The target is a DUF433 domain-containing protein from Cyanophyceae.

Target sequence: MTTVPNERTAIIRTERGLTIAGTRITIYDIMDYVTAQYPPKFIRGLFDLTEAQINAALAYIEANRADVEAEYQMVLKEAEELRL

Starting nanobody (VHH), with residues numbered sequentially along the chain: DVQLVESGGGLVQPGGSLRLSCAASGRNETMETLGWFRQAPGKAREFVVAIVRIDMWFDAVSLEGRFTISRDNAKNTVYLQINSLRPEDTAVYYCASAWTQKIPNYGTSPHKFYWGQGTLVTVSS

In silico complex, binder last:
């Protein structure tokens, strides 16, 4: 059985925050739709992701839910403050 | 400040059809998605169908193609045609939309999600 890249390899931290490796899509972009209860198939199609990419993002979120939620709320707050 | 208003629900016989509508209004006119969820009594809310652009849509596979979504871009309105209705389709149907907010000098623009109050569909003999 081949070794699957761990969550750190598939999801990396950039200046944009938690990011799907090889893309500009952040975990916070994914969280927008996860919190609205959209299915993975829809999210994958919306962001033009591979099945491996969306699955890695969702697995990362579930494994790190509390930390991801905290960062997500900070992203939402910062975005709202910049709108003013 | 987006408002979603659903309409078209009601009581219908098995095998019948209904057309639901969802009108979106507000100052933010850049709509990314517009679609439908439903919640049957005692069950979790579930995805039904949504459209991303005029020519791209996604539906739940379990619906067997009985649900068709369409959009009137001029009115910011989406329609859900529900055909061959079954008692298990009884639920409150919710419209949901996502809107992109433009934020200057920010690399990520979070989506704002809005939900309607719901419209009840009852399928009963």
């Amino acid at each position: 059985m081949t070794t699957v890249p761990n969550e750190r390899t598939a999801i990396i931290r950039t200046e944009r925050g938690l990011t799907i490796a090889g893309t500009r899509i952040t975990i916070y972009d994914i969280m927008d739709y996860v919190t609205a209860q959209y299915p993975p198939k829809f999210i994958r199609g919306l962001f033009d992701l591979t099945e491996a990419q969306i699955n890695a993002a969702l697995a990362y979120i579930e494994a790190n839910r509390a930390d991801v939620e905290a960062e997500y709320q900070m992203v939402l707050k910062e975005a709202e403050e910049l709108r003013l | 400040d987006v408002q979603l208003v659903e309409s078209g629900g009601g009581l219908v016989q098995p095998g019948g059809s209904l057309r639901l509508s969802c009108a979106a209004s507000g100052r933010n006119e850049t709509m990314e998605t517009l679609g439908w969820f439903r919640q049957a009594p005692g069950k979790a809310r579930e995805f039904v169908v949504a459209i991303v652009r005029i020519d791209m849509w996604f539906d739940a596979v379990s619906l067997e193609g009985r649900f068709t979504i369409s959009r009137d871009n001029a009115k910011n309105t989406v329609y859900l045609q529900i055909n061959s209705l079954r008692p298990e389709d009884t639920a409150v149907y919710y419209c949901a939309s996502a809107w992109t907010q433009k934020i200057p000098n920010y690399g990520t623009s979070p989506h704002k999600f809005y939900w309607g109050q719901g419209t009840l569909v009852t399928v009963s003999s």

All structures and effects described here come from a computational model, so they are plausible predictions that no experiment has checked.

## Step 1: positions 33, 107 and 113

T33->V + G107->D + F113->W is expected to reduce affinity relative to the starting design, the first baseline. In that design, binder T33 in CDR1 rests on target F42. In CDR3, G107 grazes target R16, and F113 lies against target D32, Y33, A36 and Y38. The variant cannot be placed reliably on the target. Tryptophan may be too bulky at 113, but any of the substitutions could be responsible, and none is kept.

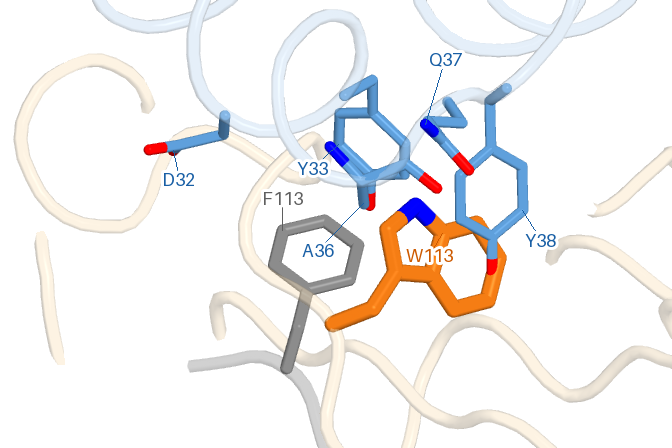
F113->W laid onto the earlier pose near target D32, Y33, A36 and Y38, with the old side chain gray, the new one orange and target residues blue. Dashes in these pictures mark polar contacts in a single prediction; only those that persist from model to model count as bonds in the text.

## Step 2: positions 58, 110 and 113

With F58->S + P110->T + F113->Y, computed binding goes down. Binder F58 in CDR2 covers target K41, F42 and G45, while P110 meets target A79. All three substitutions add a hydroxyl where a nonpolar side chain touches the target, and serine also gives up a whole ring. That could weaken the packing, though the model offers no trustworthy pose to check. The baseline stays.

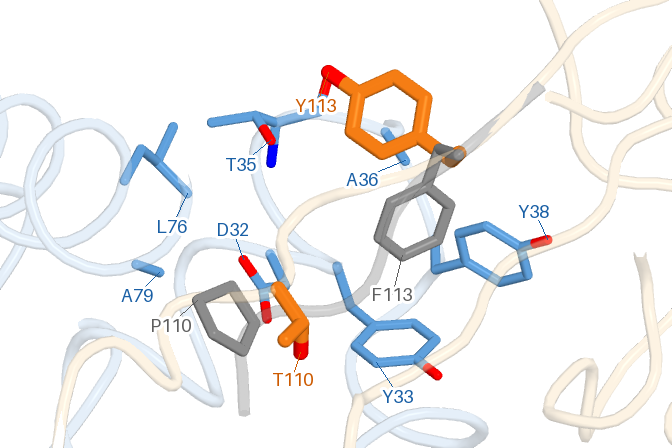
F113->Y and P110->T laid onto the earlier pose, with target D32, Y33, A36, Y38 and A79.

## Step 3: positions 102, 106 and 108

K102->M + Y106->I + T108->S leaves predicted binding about the same. These CDR3 positions are lightly engaged in the baseline: K102 has no lasting contact, Y106 leans on target L82, and T108 only brushes target T26 and D29. That may be why so little changes, but the variant's pose is uncertain, and it is not adopted.

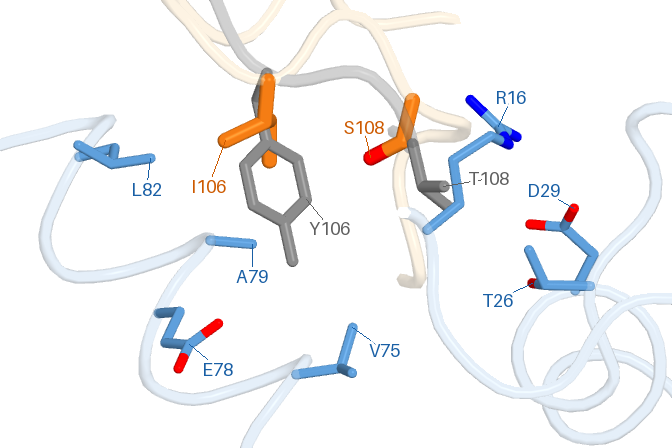
Y106->I and T108->S, with target T26, D29, E78, A79 and L82.

## Step 4: positions 56 and 101

M56->R + Q101->L is expected to enhance affinity. Binder position 56 in CDR2 has no persistent contact as either residue. In CDR3, L101 lies against target R83 as glutamine did, and may suit the nonpolar stem of that arginine better. Binder H111 also gains contact with target F47. The credit cannot be divided, and both substitutions enter the baseline.

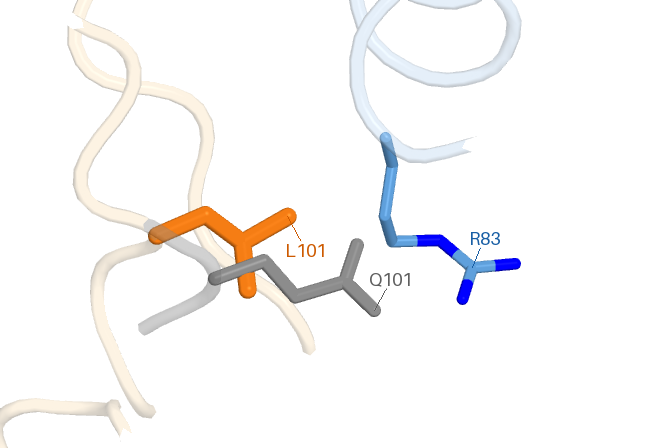
Q101->L beside target R83.

## Step 5: positions 107 and 111

Predicted binding falls sharply with G107->D + H111->G. In the baseline, binder G107 forms a backbone hydrogen bond to target R16. H111, also in CDR3, forms one to target D32 and nestles against target D32, Y33 and F47. Glycine removes the ring and makes the loop more flexible, which could explain why no dependable pose emerges, although the aspartate may contribute. Both are discarded.

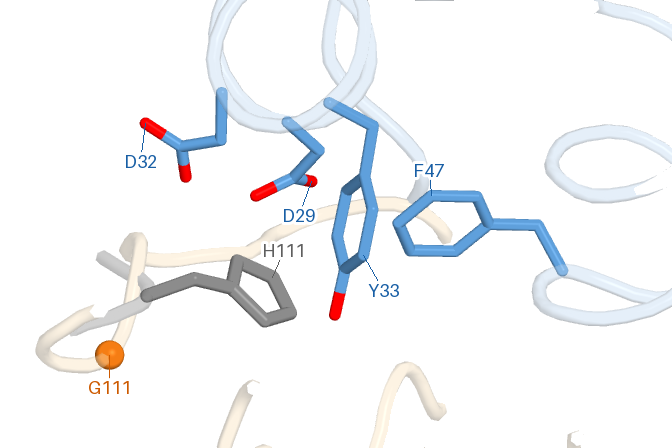
H111->G laid onto the earlier pose, with target D29, D32, Y33 and F47.

## Step 6: positions 105 and 111

N105->Y + H111->G is also expected to hurt badly. Binder N105 makes no regular contact with the target, so the missing histidine ring is the likelier cause. Again the model cannot settle on a pose, this time with G107 untouched. The baseline is retained.

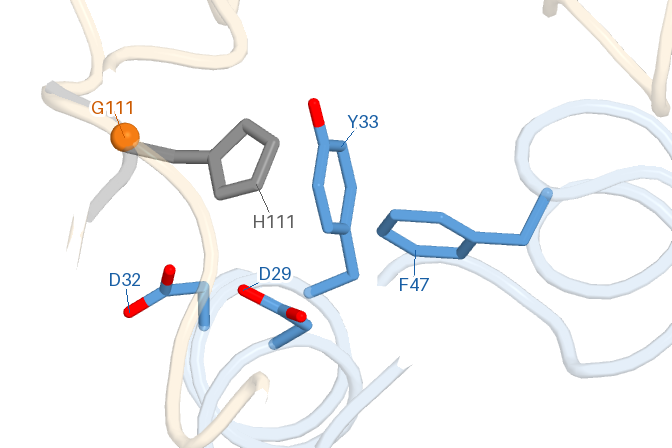
H111->G from this variant, overlaid on the earlier pose beside target D29, D32, Y33 and F47.

## Step 7: positions 50 and 111

For A50->I + H111->A, computed binding drops steeply. Binder A50 in CDR2 sits against target F42, where isoleucine might be crowded. Alanine at 111 avoids glycine's flexibility but still cannot fill the space beside target Y33 and F47. No reliable pose results, and the pair is dropped. The shared loss of H111 in steps 5 to 7 suggests that its side chain is an anchor, although it is never changed alone.

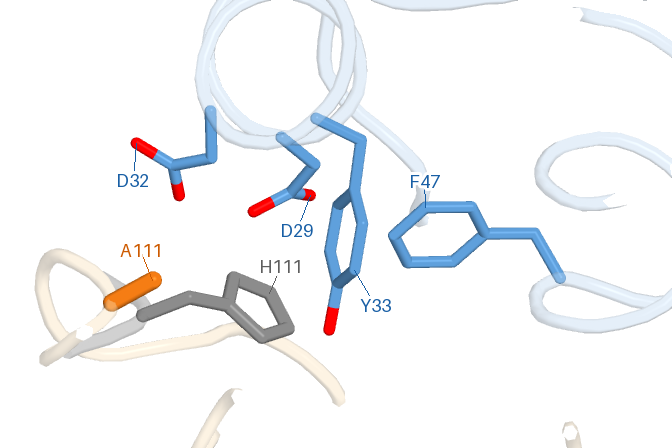
H111->A laid onto the earlier pose, with target D29, D32, Y33 and F47.

## Step 8: position 108

T108->R improves predicted binding. The short threonine only skims target R16, T26, D29 and V75. Arginine reaches far enough to form a salt bridge with target E78 and a hydrogen bond to the backbone of target R16, while lying against target Y28 and V75. Its long stem and charged tip seem well matched to this partly nonpolar, partly acidic site. Binder H111 also gains a hydrogen bond to target Y33, and R108 joins the baseline.

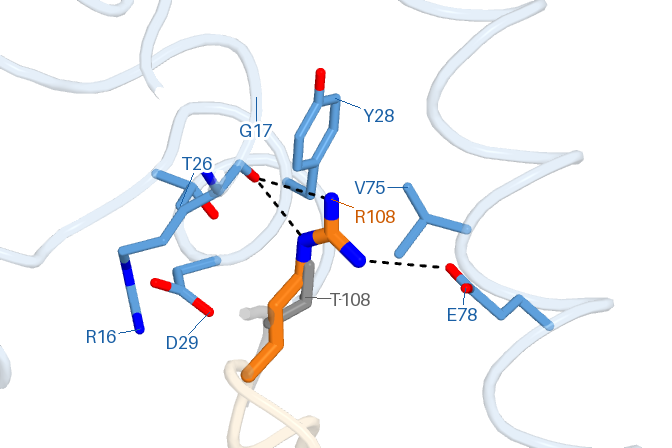
T108->R among target R16, Y28, V75 and E78.

## Step 9: position 113

F113->T is expected to help. The smaller side chain keeps contact with target A36 and Y38 but lets go of target D32 and Y33. Meanwhile binder T33 gains a hydrogen bond to target Y38, and binder H111 settles against target D32. Removing the ring may let these neighbours seat better, which would also fit the poor showing of larger aromatics in steps 1 and 2. T113 is carried forward.

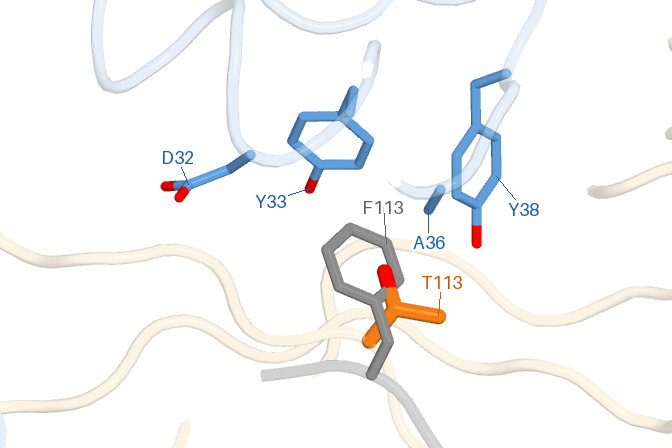
F113->T beside target D32, Y33, A36 and Y38.

## Step 10: position 30

T30->D is expected to reduce affinity greatly. Binder T30 in CDR1 has no stable contact with the target, and the variant has no convincing pose, so contacts do not explain the result. A negative charge next to binder E29 might disturb the loop, but that is a guess. Threonine stays.

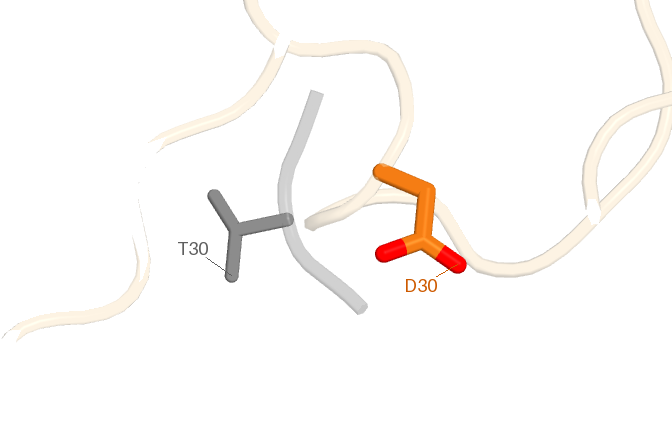
T30->D laid onto the earlier pose, with no target residue close enough to be drawn.

## Step 11: position 105

With N105->Y alone, predicted binding is essentially unchanged. Neither side chain holds on to the target, and a new contact between binder W115 and target A36 brings no clear benefit. The baseline keeps asparagine for now. This result strengthens the case that H111->G causes the loss in step 6.

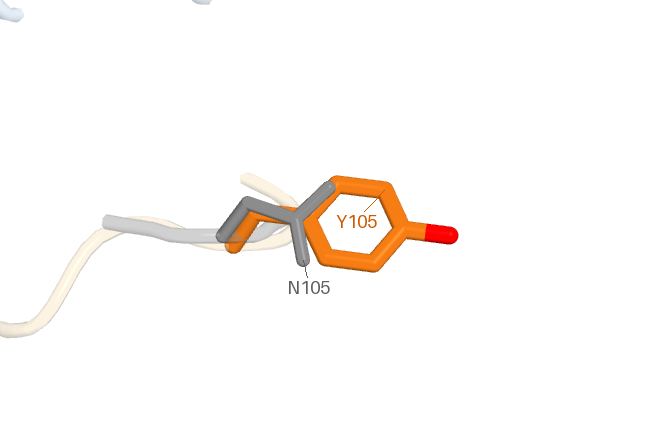
N105->Y, with no target residue near enough to appear.

## Step 12: positions 105, 106 and 107

Computed binding goes up with N105->Y + Y106->S + G107->L. Binder Y105 again stays clear of the target. Y106 had been hydrogen bonded to target E78 and lying against E78, A79 and L82, whereas serine only grazes L82. L107 keeps the backbone hydrogen bond to target R16 and adds packing against target E15, and binder W115 again meets target A36.

Since N105->Y alone is neutral, the gain probably involves the other two, perhaps through leucine's added surface or a better loop shape. All three pass into the baseline.

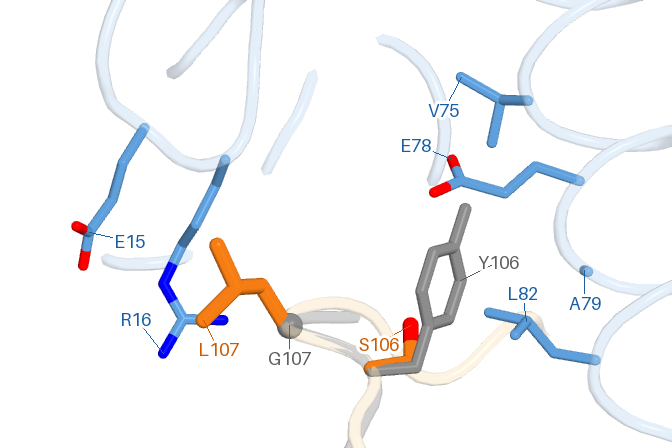
Y106->S and G107->L, with target E15, R16, E78, A79 and L82.

## Step 13: positions 104 and 110

P104->R + P110->V is expected to enhance affinity. Binder P104 makes no sustained contact, but R104 lies against target L82 and L84 and forms a backbone-to-backbone hydrogen bond with L82. Binder K102 now pairs its backbone with target L84 and packs there too. Proline lacks an amide hydrogen and restricts the chain, so replacing it may let CDR3 align with the target's C-terminal tail.

V110 sits on target A79, which proline was only brushing, and binder T33 reaches target L46. The costs are the hydrogen bonds from binder R56 to target G45 and from binder H111 to target Y33, along with binder I103's contact with target R83. Both substitutions are kept, their separate shares unknown.

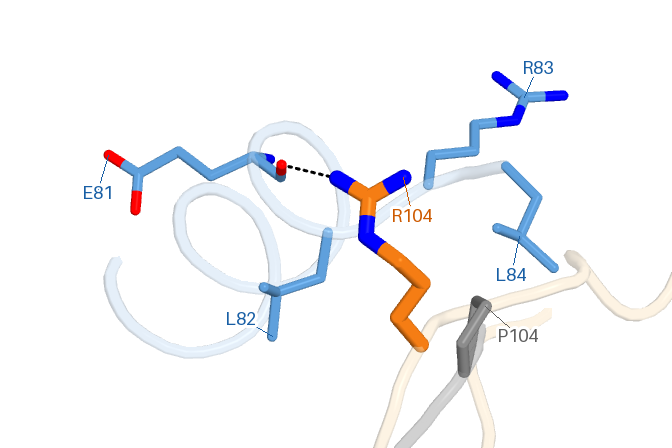
P104->R alongside target E81, L82, R83 and L84.

## Step 14: positions 58 and 104

F58->M + R104->H makes little difference to computed binding. Binder M58 covers target F42 and G45 as phenylalanine does. H104 loses packing on target L82 but keeps the backbone bond to it and the contact with L84. This suggests that 58 can use another large nonpolar residue, and that the backbone at 104 matters more than arginine's charge. The baseline stands.

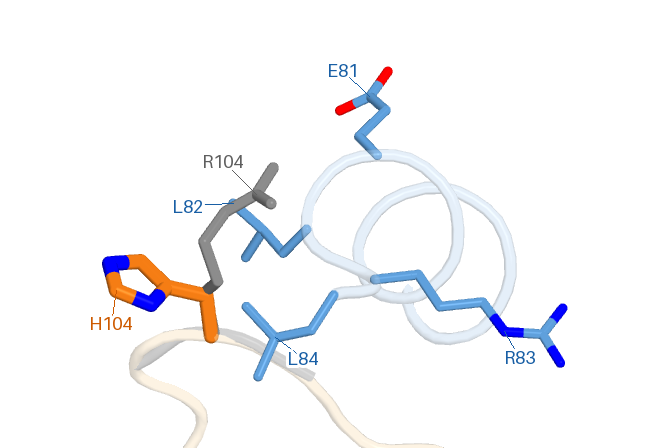
R104->H alongside target E81, L82, R83 and L84.

## Step 15: position 29

Predicted binding holds roughly level with E29->S. Binder E29 in CDR1 forms a salt bridge with target R83, which serine gives up, and binder F58 loses contact with target G45. Salt bridges often contribute little when water competes for both charges, as may happen here. E29 remains in the baseline.

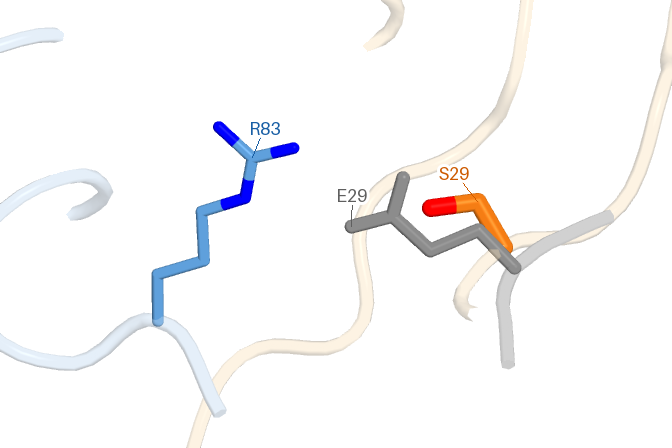
E29->S near target R83.

## Step 16: positions 56 and 98

R56->M + A98->Y is expected to hurt severely. Binder position 56 is marginal either way, just brushing target G45. A98, at the base of CDR3, sits on target Y33, and tyrosine extends to target L46 as well. Binder F58 picks up target K41, but binder T33 loses its hydrogen bond to target Y38 and binder H111 its packing on target D29. The large ring probably displaces its neighbours, though it is not tested alone. Neither substitution is kept.

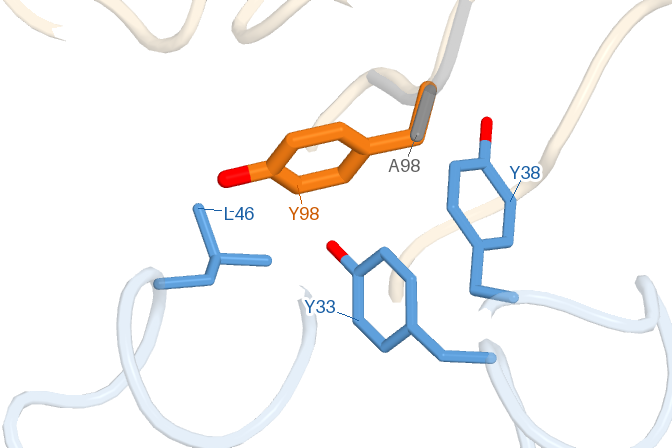
A98->Y among target Y33, Y38 and L46.

## Step 17: positions 33, 98 and 111

T33->V + A98->K + H111->G strongly reduces predicted binding. Binder V33 touches target Y33, Y38, F42 and L46 but has no hydroxyl to bond with Y38. G111 retains only the backbone bond to target D32, losing histidine's hydrogen bond to target D29 and all its packing. Binder T113 also leaves target A36.

New salt bridges, from binder K98 to target D32 and from binder K112 to target E80, do not compensate. Losing H111 is a likely cause, though the other two substitutions may add to it. The baseline is unchanged.

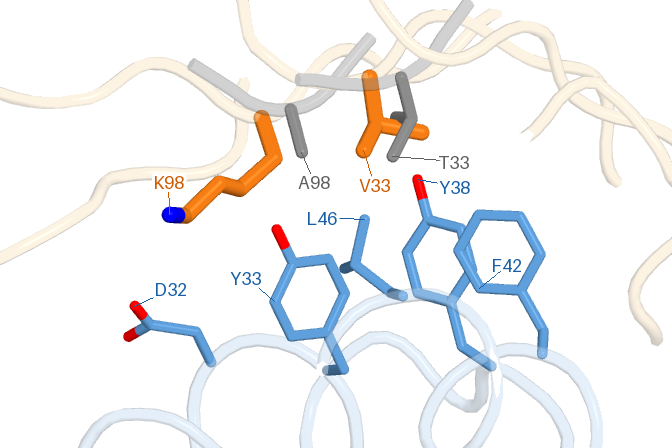
T33->V and A98->K, with target D32, Y33, Y38, F42 and L46.

## Step 18: positions 109 and 113

Under S109->D + T113->Y, computed binding goes far down. Binder S109 lies at the edge of target D29 and D32, so aspartate brings a negative charge close to like charges. Y113 touches only target A36, as threonine does, so its bulk adds no new partner. Elsewhere, binder E29 loses its salt bridge to target R83, T33 its contact with target L46, and K102 its backbone bond to target L84. Repulsion, crowding or both may shift the binder, and the pair is rejected.

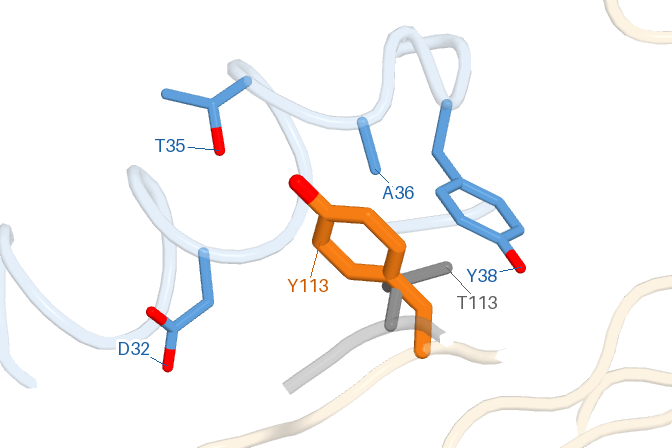
T113->Y beside target D32, T35, A36 and Y38.

## What the predictions favor

The best design is the baseline from step 13, carrying M56->R + Q101->L + P104->R + N105->Y + Y106->S + G107->L + T108->R + P110->V + F113->T. Its predicted binding is far better than that of the starting design, and its interface is modelled with confidence.

Final design: DVQLVESGGGLVQPGGSLRLSCAASGRNETMETLGWFRQAPGKAREFVVAIVRIDRWFDAVSLEGRFTISRDNAKNTVYLQINSLRPEDTAVYYCASAWTLKIRYSLRSVHKTYWGQGTLVTVSS

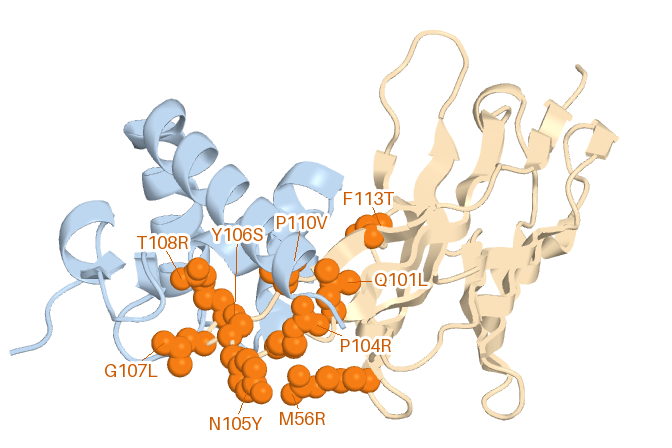
The whole final complex, with the target pale blue, the binder pale orange and side chains that differ from the start as orange spheres.

The predictions favor a largely nonpolar face over target Y38, P39, F42 and L46, supplied by binder framework residues F37 and F47 and by A50, V52 and phenylalanine or methionine at 58. Binder T33 adds a hydrogen bond to target Y38.

In CDR3, they favor histidine at 111, set among target D29, D32, Y33 and F47, and arginine at 108 to reach target E78. Small side chains suit 98 and 113, beside target Y33 and A36. The target's C-terminal end, from A79 to L84, is met by nonpolar L101, I103 and V110 and by backbone hydrogen bonds from binder positions 102 and 104, which argues against proline at 104. Leucine at 107 adds contact with target E15, while binder positions 29 and 105 tolerate the changes tried.

The predictions disfavor stripping the side chain from 111, adding bulk at 98 or 113, and placing aspartate at 30, 107 or 109. Several of these warnings rest on combined substitutions and are correspondingly less certain. Throughout, an extra contact appears to be of little use if it comes at the expense of the residues that anchor the binder.